# Design review: a minibinder against holo-[acyl-carrier-protein] synthase

The starting design is an 88-residue helical minibinder that lays its second and third helices across the β-strands of its target, holo-[acyl-carrier-protein] synthase from Campylobacterota. All structures here are computed models, and every binding outcome is predicted from them, not measured.

Target sequence: MKIGTDIVAISRIENSITKFGDVFLDKFLNPDEKKNVLKIESIAGLWASKEAISKALGCGIGKDLSFKDIIIFKDEKNAPHFRLEKKAQEKHQIKESSLSISHDGGFAIGVVVIIL

Starting binder: NNAAALPPGAKLNAGHLARLRKIVAGERKEVKEVAKKVKKEGKKGANKLMELMIKIIKRISKKYGMPIREVFKVATEMLMEIAKELEN

The predicted pose of the binder on its target:
Amino acid sequence: MKIGTDIVAISRIENSITKFGDVFLDKFLNPDEKKNVLKIESIAGLWASKEAISKALGCGIGKDLSFKDIIIFKDEKNAPHFRLEKKAQEKHQIKESSLSISHDGGFAIGVVVIIL
Amino acid sequence: NNAAALPPGAKLNAGHLARLRKIVAGERKEVKEVAKKVKKEGKKGANKLMELMIKIIKRISKKYGMPIREVFKVATEMLMEIAKELEN
């Protein structure tokens, strides 16, 4: 199993949105993710989750995996899941995964297990 | 609850950090047992492990008034150590 974790200050995400607006959001969120996010804490949760996923895959966000290659969505019970864009899935070959997102005390947390 | 809790992003001094490591170490047996289920149960075991980690981090931060950022760091260090042990 491969494990990735990340924690981010919600204020850091808020400051980036204040400074760059939609330019910032459009760089790391896909349209469906953007449409479904109403709160800054949830935006920070998506950031922490995508960072955690990139760490679990061993590459980080960069040439081999972009923020937009990672699509986070929720099921009917409001539980988070993710998938990779087609090319990234072909490269990384994820078999199973579990993603947990939380926020508390001004921080957002993402933790993930990936089974290859 | 009336104890002066540190801010969630505050850094701990060496004494508080040592105490935090001891508190987190008390969770190690349960975390390792659940982590073993990832191999056996696949996605179901993975879900249990991730839910457990979030629960432990929040519980320790609240119960002991420890900054959640520091609790996260120590707890996830322990999880990574356990994962390496189970690869062998």
């Amino acid at each position: 199993m491969k494990i990735g974790t990340d924690i981010v200050a919600i204020s850091r995400i808020e400051n980036s949105i204040t400074k760059f607006g939609d330019v910032f959001l459009d760089k790391f969120l896909n349209p469906d993710e953007k449409k479904n996010v109403l709160k800054i804490e949830s935006i920070a949760g998506l950031w922490a989750s995508k960072e955690a996923i990139s760490k679990a895959l061993g590459c980080g966000i960069g040439k081999d995996l972009s923020f937009k290659d990672i699509i986070i969505f929720k099921d009917e019970k409001n539980a988070p899941h993710f998938r990779l864009e087609k090319k990234a899935q072909e490269k990384h070959q994820i078999k199973e995964s579990s993603l947990s997102i939380s926020h508390d005390g001004g921080f957002a947390i993402g933790v993930v297990v990936i089974i290859l | 609850n009336n104890a002066a809790a540190l801010p969630p992003g505050a850094k701990l001094n060496a004494g508080h950090l040592a105490r935090l490591r001891k508190i987190v170490a008390g969770e190690r047996k349960e975390v390792k047992e659940v982590a073993k289920k990832v191999k056996k149960e696949g996605k179901k075991g993975a879900n249990k492990l991730m839910e457990l980690m979030i629960k432990i981090i929040k519980r320790i931060s609240k119960k002991y008034g420890m900054p959640i950022r520091e609790v996260f760091k120590v707890a996830t260090e322990m999880l990574m150590e356990i994962a390496k042990e189970l690869e062998n």

Binder helix 2 runs from target Glu96 past Ser98 to Asp104, covering Val111 and Val113 on the way. Helix 3 lies over target Ile3, Thr5, Ile7, Phe107 and Ile109. The binder's Pro8, in a loop, and Val38, in helix 1, add outlying contacts. Each mutant is made from the baseline, the best binder so far, and compared with it.

## 1. A46E + N47E

In binder helix 2, Ala46 rests on target Val113 and Asn47 hydrogen-bonds to target Ser98. Predicted binding is much weaker. Glu46 reaches the Ser98 backbone but sits near target Glu96, while Glu47 loses the asparagine's bond. Charge repulsion and the missing bond may both contribute.

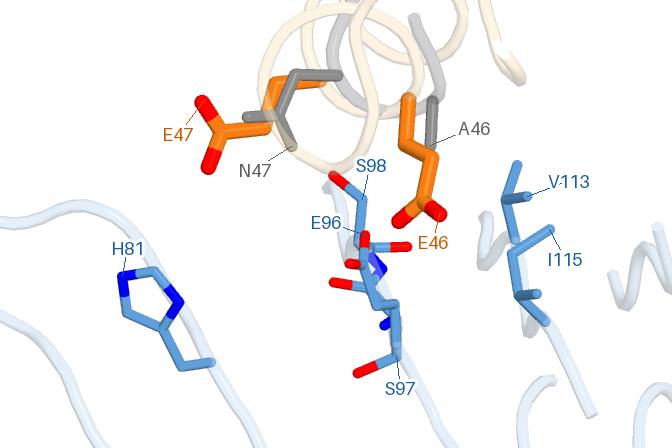
A46E + N47E near target Glu96, Ser98 and Val113, with old side chains gray, new ones orange and target residues blue. These views use one predicted model apiece and draw its polar contacts as dashes; the description keeps to bonds found in a majority of the models.

## 2. T76V + M80E

Thr76 and Met80, in binder helix 3, lie against target Thr5 and Ile3, respectively. The mutant comes out far behind in the prediction. Val76 still meets Thr5, but Glu80 makes no lasting contact. Uncovering the nonpolar Ile3 is a likely cost, though the lost threonine hydroxyl could also matter.

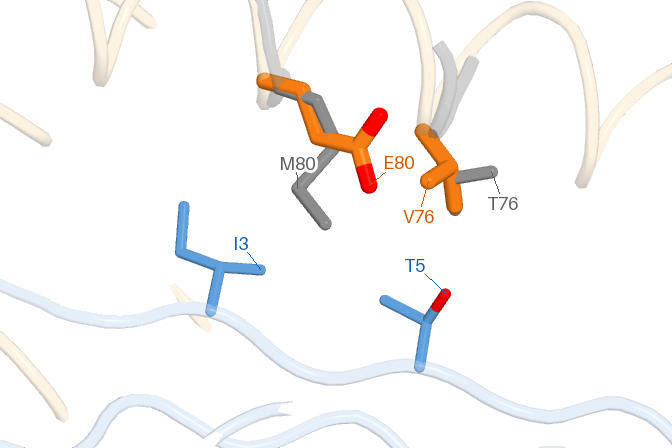
T76V + M80E beside target Ile3 and Thr5.

## 3. G42V + M50I

The binder's loop residue Gly42 grazes target Ile115, and Met50 in helix 2 covers target Ser98 and Val111 through Val113. The modelled interaction gets weaker. Val42 meets target Glu96 and Ile115, and Ile50 adds target Ser100, but binder Val38 loses Ile115. The β-branched replacements may fit awkwardly despite their added contacts.

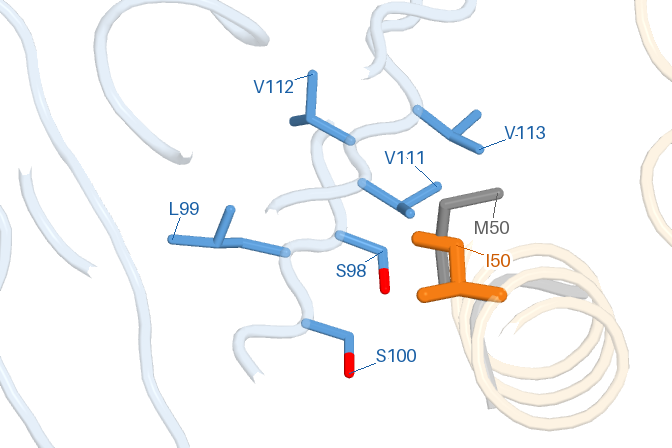
M50I with target Ser98, Ser100, Val111 and Val113.

## 4. L49F + K58L

On binder helix 2, Leu49 touches target Met1, while Lys58 hydrogen-bonds to target Ser102 and lies against Asp104. This pair is predicted to impair binding greatly. Phe49 contacts target Ile3 and Val113 instead of Met1, and Leu58 keeps only Asp104. Losing a hydrogen bond and a positive charge beside an aspartate plausibly hurts, as may the bulkier ring.

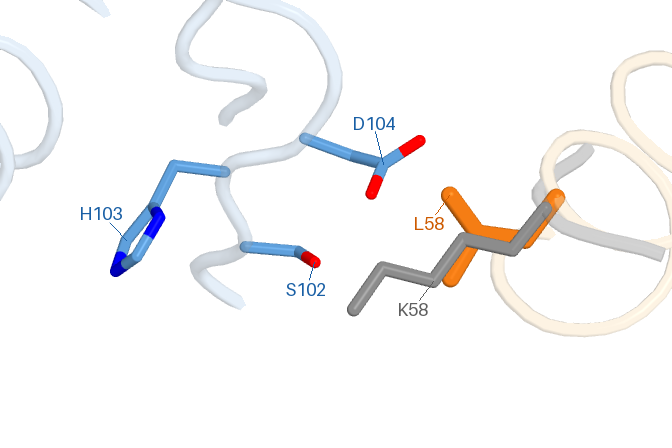
K58L beside target Ser102, His103 and Asp104.

## 5. M50E + E51D

Binder Met50 spans target Ser98 and the valine stretch, and its neighbor Glu51 only brushes target Ser100. The result is a much poorer predicted binder. Glu50 hydrogen-bonds to target Ser98, Ser100 and the Val113 backbone. However, binder Asn47 loses its bond to Ser98, Lys43 switches its bond from target Ser97 to His81, and Ile68 leaves target Ile109. Accommodating the long glutamate may disturb the surrounding interface, although its effect cannot be separated from that of Asp51.

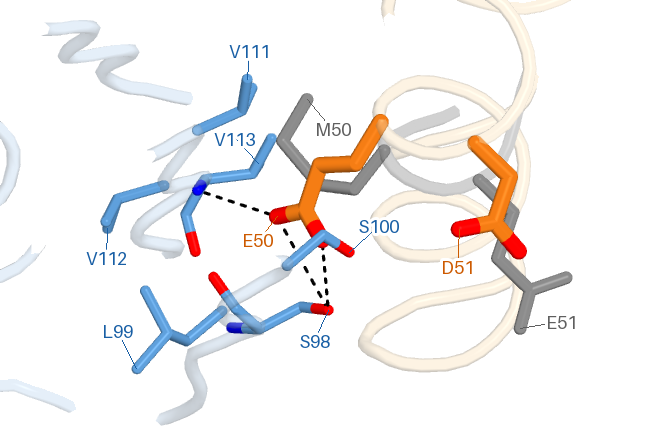
M50E + E51D with target Ser98, Ser100, Val111 and Val113.

## 6. L79V + E87V

In binder helix 3, Leu79 sits on target Ile3, and Glu87 hardly reaches target Met1. Predicted binding is weaker. Val87 remains marginal, and Val79 now only skims Ile3, suggesting that valine is too short there.

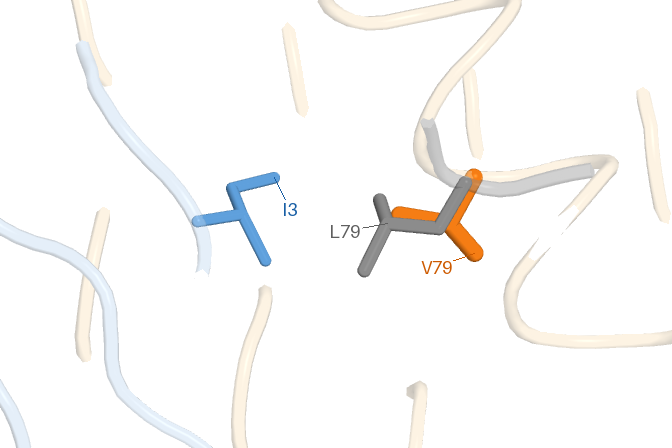
L79V next to target Ile3.

## 7. F72S + A83I

Phe72 in binder helix 3 covers target Thr5, Asp6, Ile7 and Ile109, while Ala83 lightly touches target Met1 and Ile3. The mutant falls far behind in the prediction. The model finds no reliable placement for it, so its contacts are unknown. Removing the broad aromatic surface is a plausible cause.

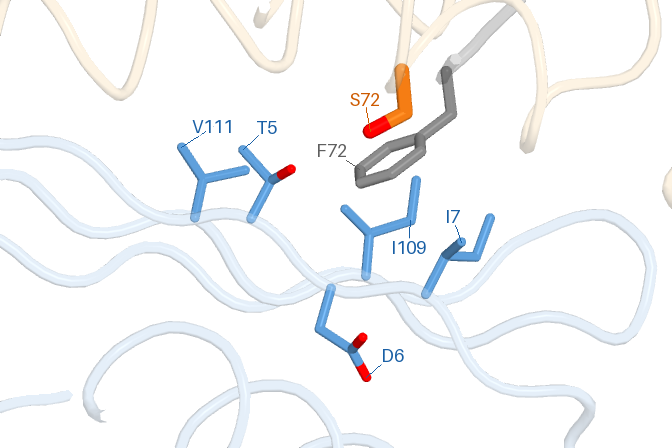
F72S with target Thr5, Asp6, Ile7 and Ile109.

## 8. N47T + A83K

Binder Asn47 hydrogen-bonds to target Ser98, and the small Ala83 scarcely reaches target Met1 and Ile3. Predicted binding is stronger, and both mutations enter the baseline. Thr47 bonds to Ser98 through both side chain and backbone, and Lys83 settles against Met1 and Ile3, probably using the nonpolar stem of its side chain. Either gain could offset the contacts lost between binder Val38, Lys43 and Met50 and target Ile115, Ser97 and Ser98, respectively.

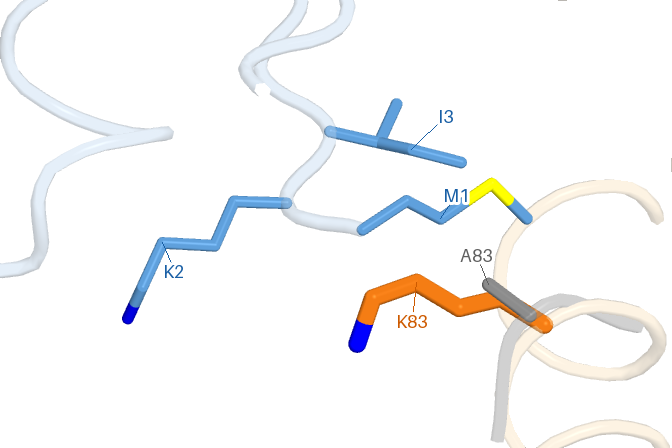
A83K beside target Met1, Lys2 and Ile3.

## 9. I68A + F72Y

Ile68 in binder helix 3 contacts target Asp104, Phe107 and Ile109, adjoining the patch under binder Phe72. The modelled interaction gets much weaker, and no dependable bound arrangement emerges. Alanine may leave a gap, and the tyrosine hydroxyl may lack room or a partner.

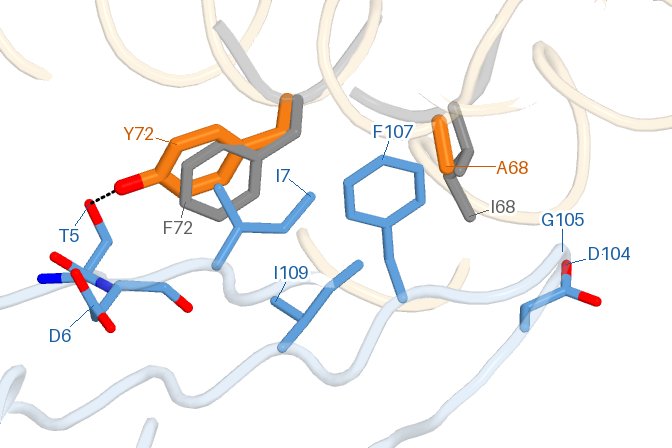
I68A + F72Y with target Thr5, Ile7, Asp104, Phe107 and Ile109.

## 10. T47S + T76L

Binder Thr47 hydrogen-bonds to target Ser98, and Thr76 rests on target Thr5. Replacing both yields a much poorer predicted binder. Ser47 retains only the backbone bond, while Leu76 still touches Thr5. Threonine's methyl group may help orient the hydroxyl at 47, and leucine may be too bulky at 76.

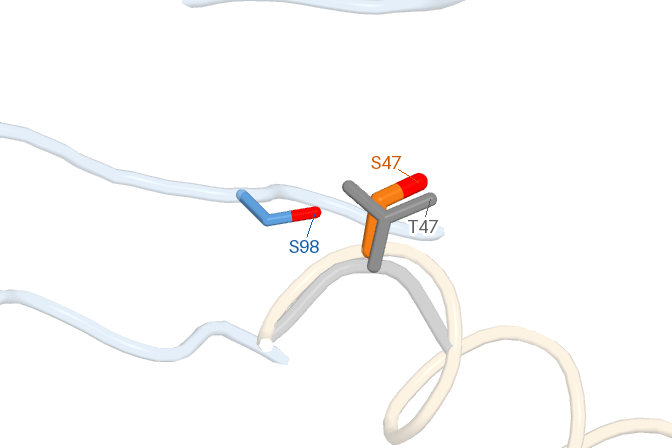
T47S next to target Ser98.

## 11. A46W + F72V

Binder Ala46 lies against target Val113, and Phe72 covers the patch around target Ile7 and Ile109. These mutations are predicted to impair binding severely. The binder's position is too uncertain to read contacts, but tryptophan could crowd one site while valine underfills the other.

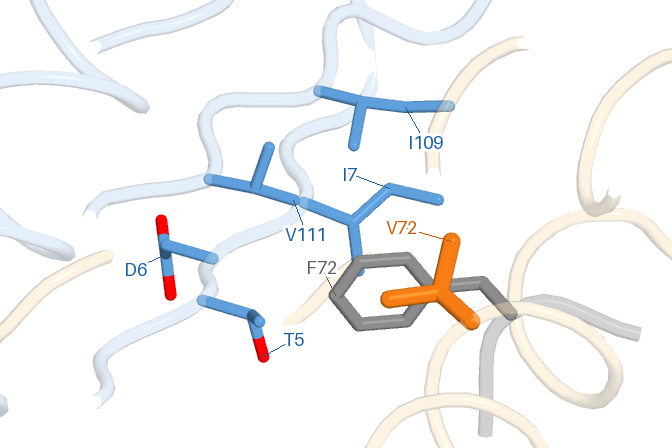
F72V with target Thr5, Asp6, Ile7 and Ile109.

## 12. I68L + K83I

Binder Ile68 meets target Asp104, Phe107 and Ile109, and Lys83 meets target Met1 and Ile3. Predicted binding is far weaker. Ile83 keeps the lysine's partners, but Leu68 loses Phe107 and binder Leu79 comes away from Ile3. Packing along helix 3 appears to depend on side-chain shape as well as hydrophobicity.

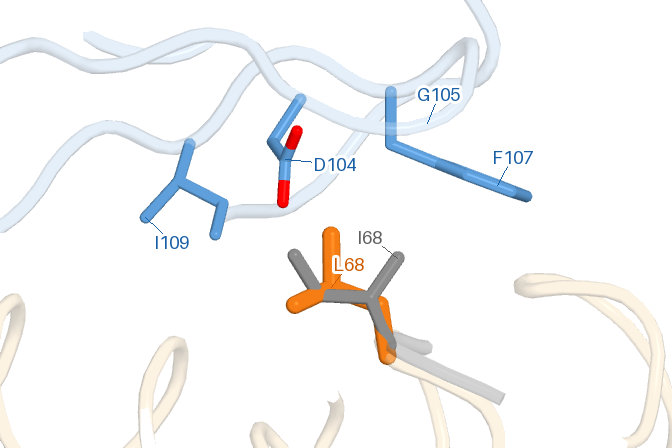
I68L beside target Asp104, Phe107 and Ile109.

## 13. P8A + K83L

The binder's loop residue Pro8 rests on target Gly105 and Phe107, while Lys83 lies over target Met1 and Ile3. In the prediction, this mutant comes out far behind. Both replacements keep the same partners, so the contacts do not explain the result. Proline's rigidity or lysine's charge and reach may matter.

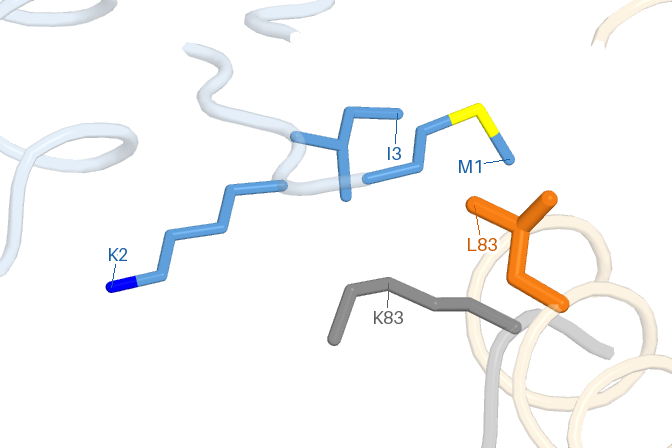
K83L with target Met1, Lys2 and Ile3.

## 14. K43N + T76H

Lys43 in binder helix 2 leans on target Glu96 and makes a backbone hydrogen bond to it, and Thr76 touches target Thr5. The modelled interaction gets far weaker. Yet Asn43 preserves those contacts, and His76 even adds a hydrogen bond to Thr5, leaving the cause unclear. Lost charge attraction to Glu96 and histidine's bulk are both possibilities.

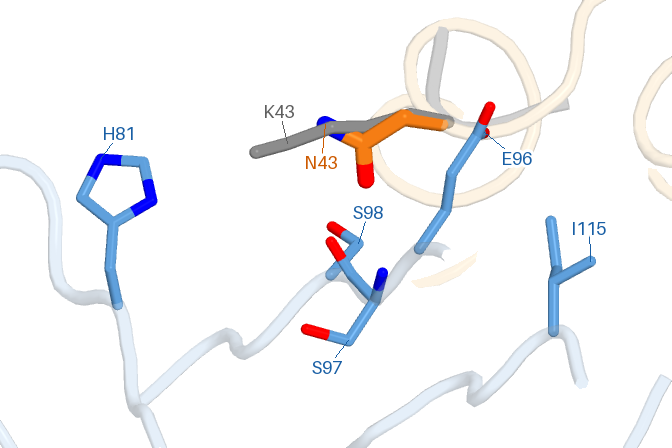
K43N near target His81, Glu96 and Ser97.

## 15. R69M + F72L

Arg69 in binder helix 3 lies across target Ile7 and Phe107, and Phe72 spans target Thr5, Asp6, Ile7 and Ile109. The mutant is a far poorer predicted binder. Met69 keeps the arginine's partners, but Leu72 loses Thr5 and Asp6. Binder Val38 regains target Ile115 and Thr76 bonds to Thr5, without making up the difference. Reduced coverage at 72 is a likely cause, though the lost charge at 69 may contribute.

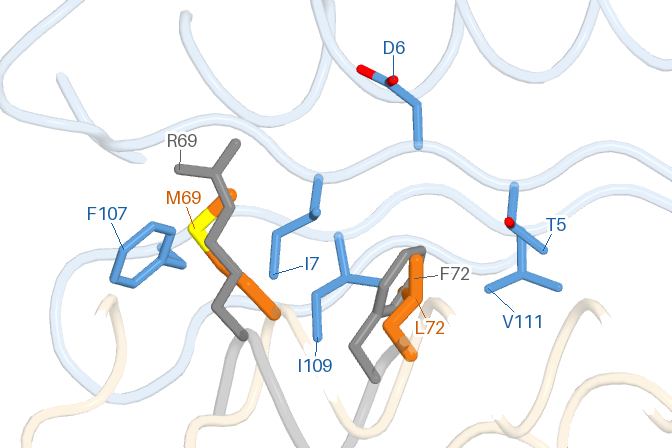
R69M + F72L with target Thr5, Asp6, Ile7, Phe107 and Ile109.

## 16. P8L + K43V

Binder Pro8 contacts target Gly105 and Phe107, and Lys43 engages target Glu96. Changing the pair is predicted to impair binding sharply. Leu8 has no stable contact, Val43 touches Glu96 without the backbone bond, and binder Thr47 loses its backbone bond to target Ser98. Both the loop and the start of helix 2 seem less well seated.

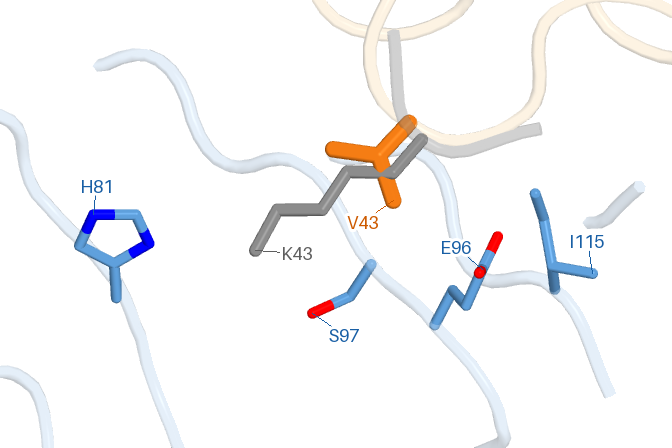
K43V near target His81, Glu96, Ser97 and Ile115.

## 17. K39Y + M50D

Lys39 in binder helix 1 has no persistent target contact, while Met50 covers target Val111 through Val113. The mutant comes out ahead in the prediction and becomes the baseline. Tyr39 reaches target Met1. Asp50 keeps Val111 and hydrogen-bonds to target Ser98, Ser100 and the Leu99 backbone. Binder Val38 gains target Val113 and Ile115, and Leu49 gains Val113, although Ile68 loses target Asp104.

Aspartate may suit the serine hydroxyls better than the longer glutamate of mutant 5. However, the baseline and the accompanying mutation both differ, and Tyr39 could account for the gain.

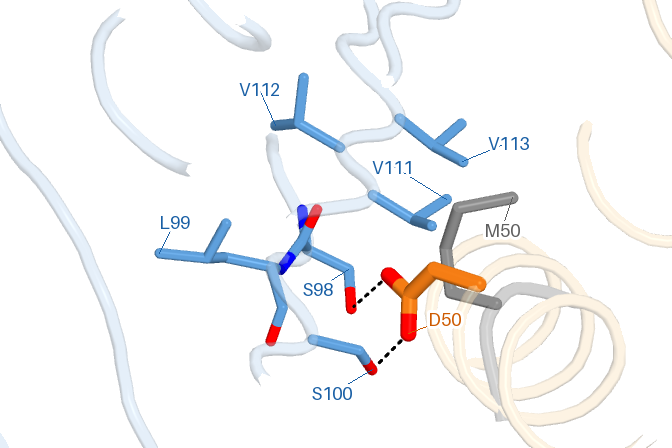
M50D with target Ser98, Leu99, Ser100 and Val111.

## The best design

The best design carries K39Y + N47T + M50D + A83K, and its predicted binding is much stronger than that of the starting design. Its interface is modelled with confidence.

Final binder: NNAAALPPGAKLNAGHLARLRKIVAGERKEVKEVAKKVYKEGKKGATKLDELMIKIIKRISKKYGMPIREVFKVATEMLMEIKKELEN

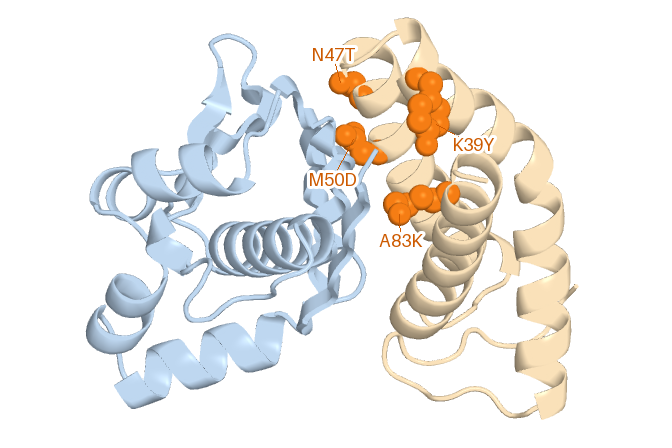
The whole final complex, with the target pale blue, the binder pale orange and the side chains that differ from the start as orange spheres.

## What this target wants

Along binder helix 3, the predictions favor closely fitted, largely nonpolar packing. This means Ile68 and Arg69 at target Phe107, Phe72 over target Ile7 and Ile109, the compact Thr76 at target Thr5, and the long Leu79, Met80 and Lys83 around target Ile3. Every mutant replacing Phe72 or Thr76 has much weaker predicted binding, though each also carries another mutation.

Along binder helix 2, they favor short hydrogen-bonding side chains, Thr47 and Asp50, facing the target's Ser98 and Ser100 patch. Binder Ala46, Leu49 and Ile54 cover the target's valines, and Lys43 and Lys58 sit beside target Glu96 and Asp104. At the margins, binder Pro8 meets target Phe107, while Val38 and Tyr39 meet target Met1.

The predictions argue against an acidic side chain near target Glu96, bulk at binder position 46, shorter or acidic side chains at 79 and 80, and replacing the binder's Pro8 or its interface lysines. Because all mutations come in pairs, these preferences for individual positions remain inferences.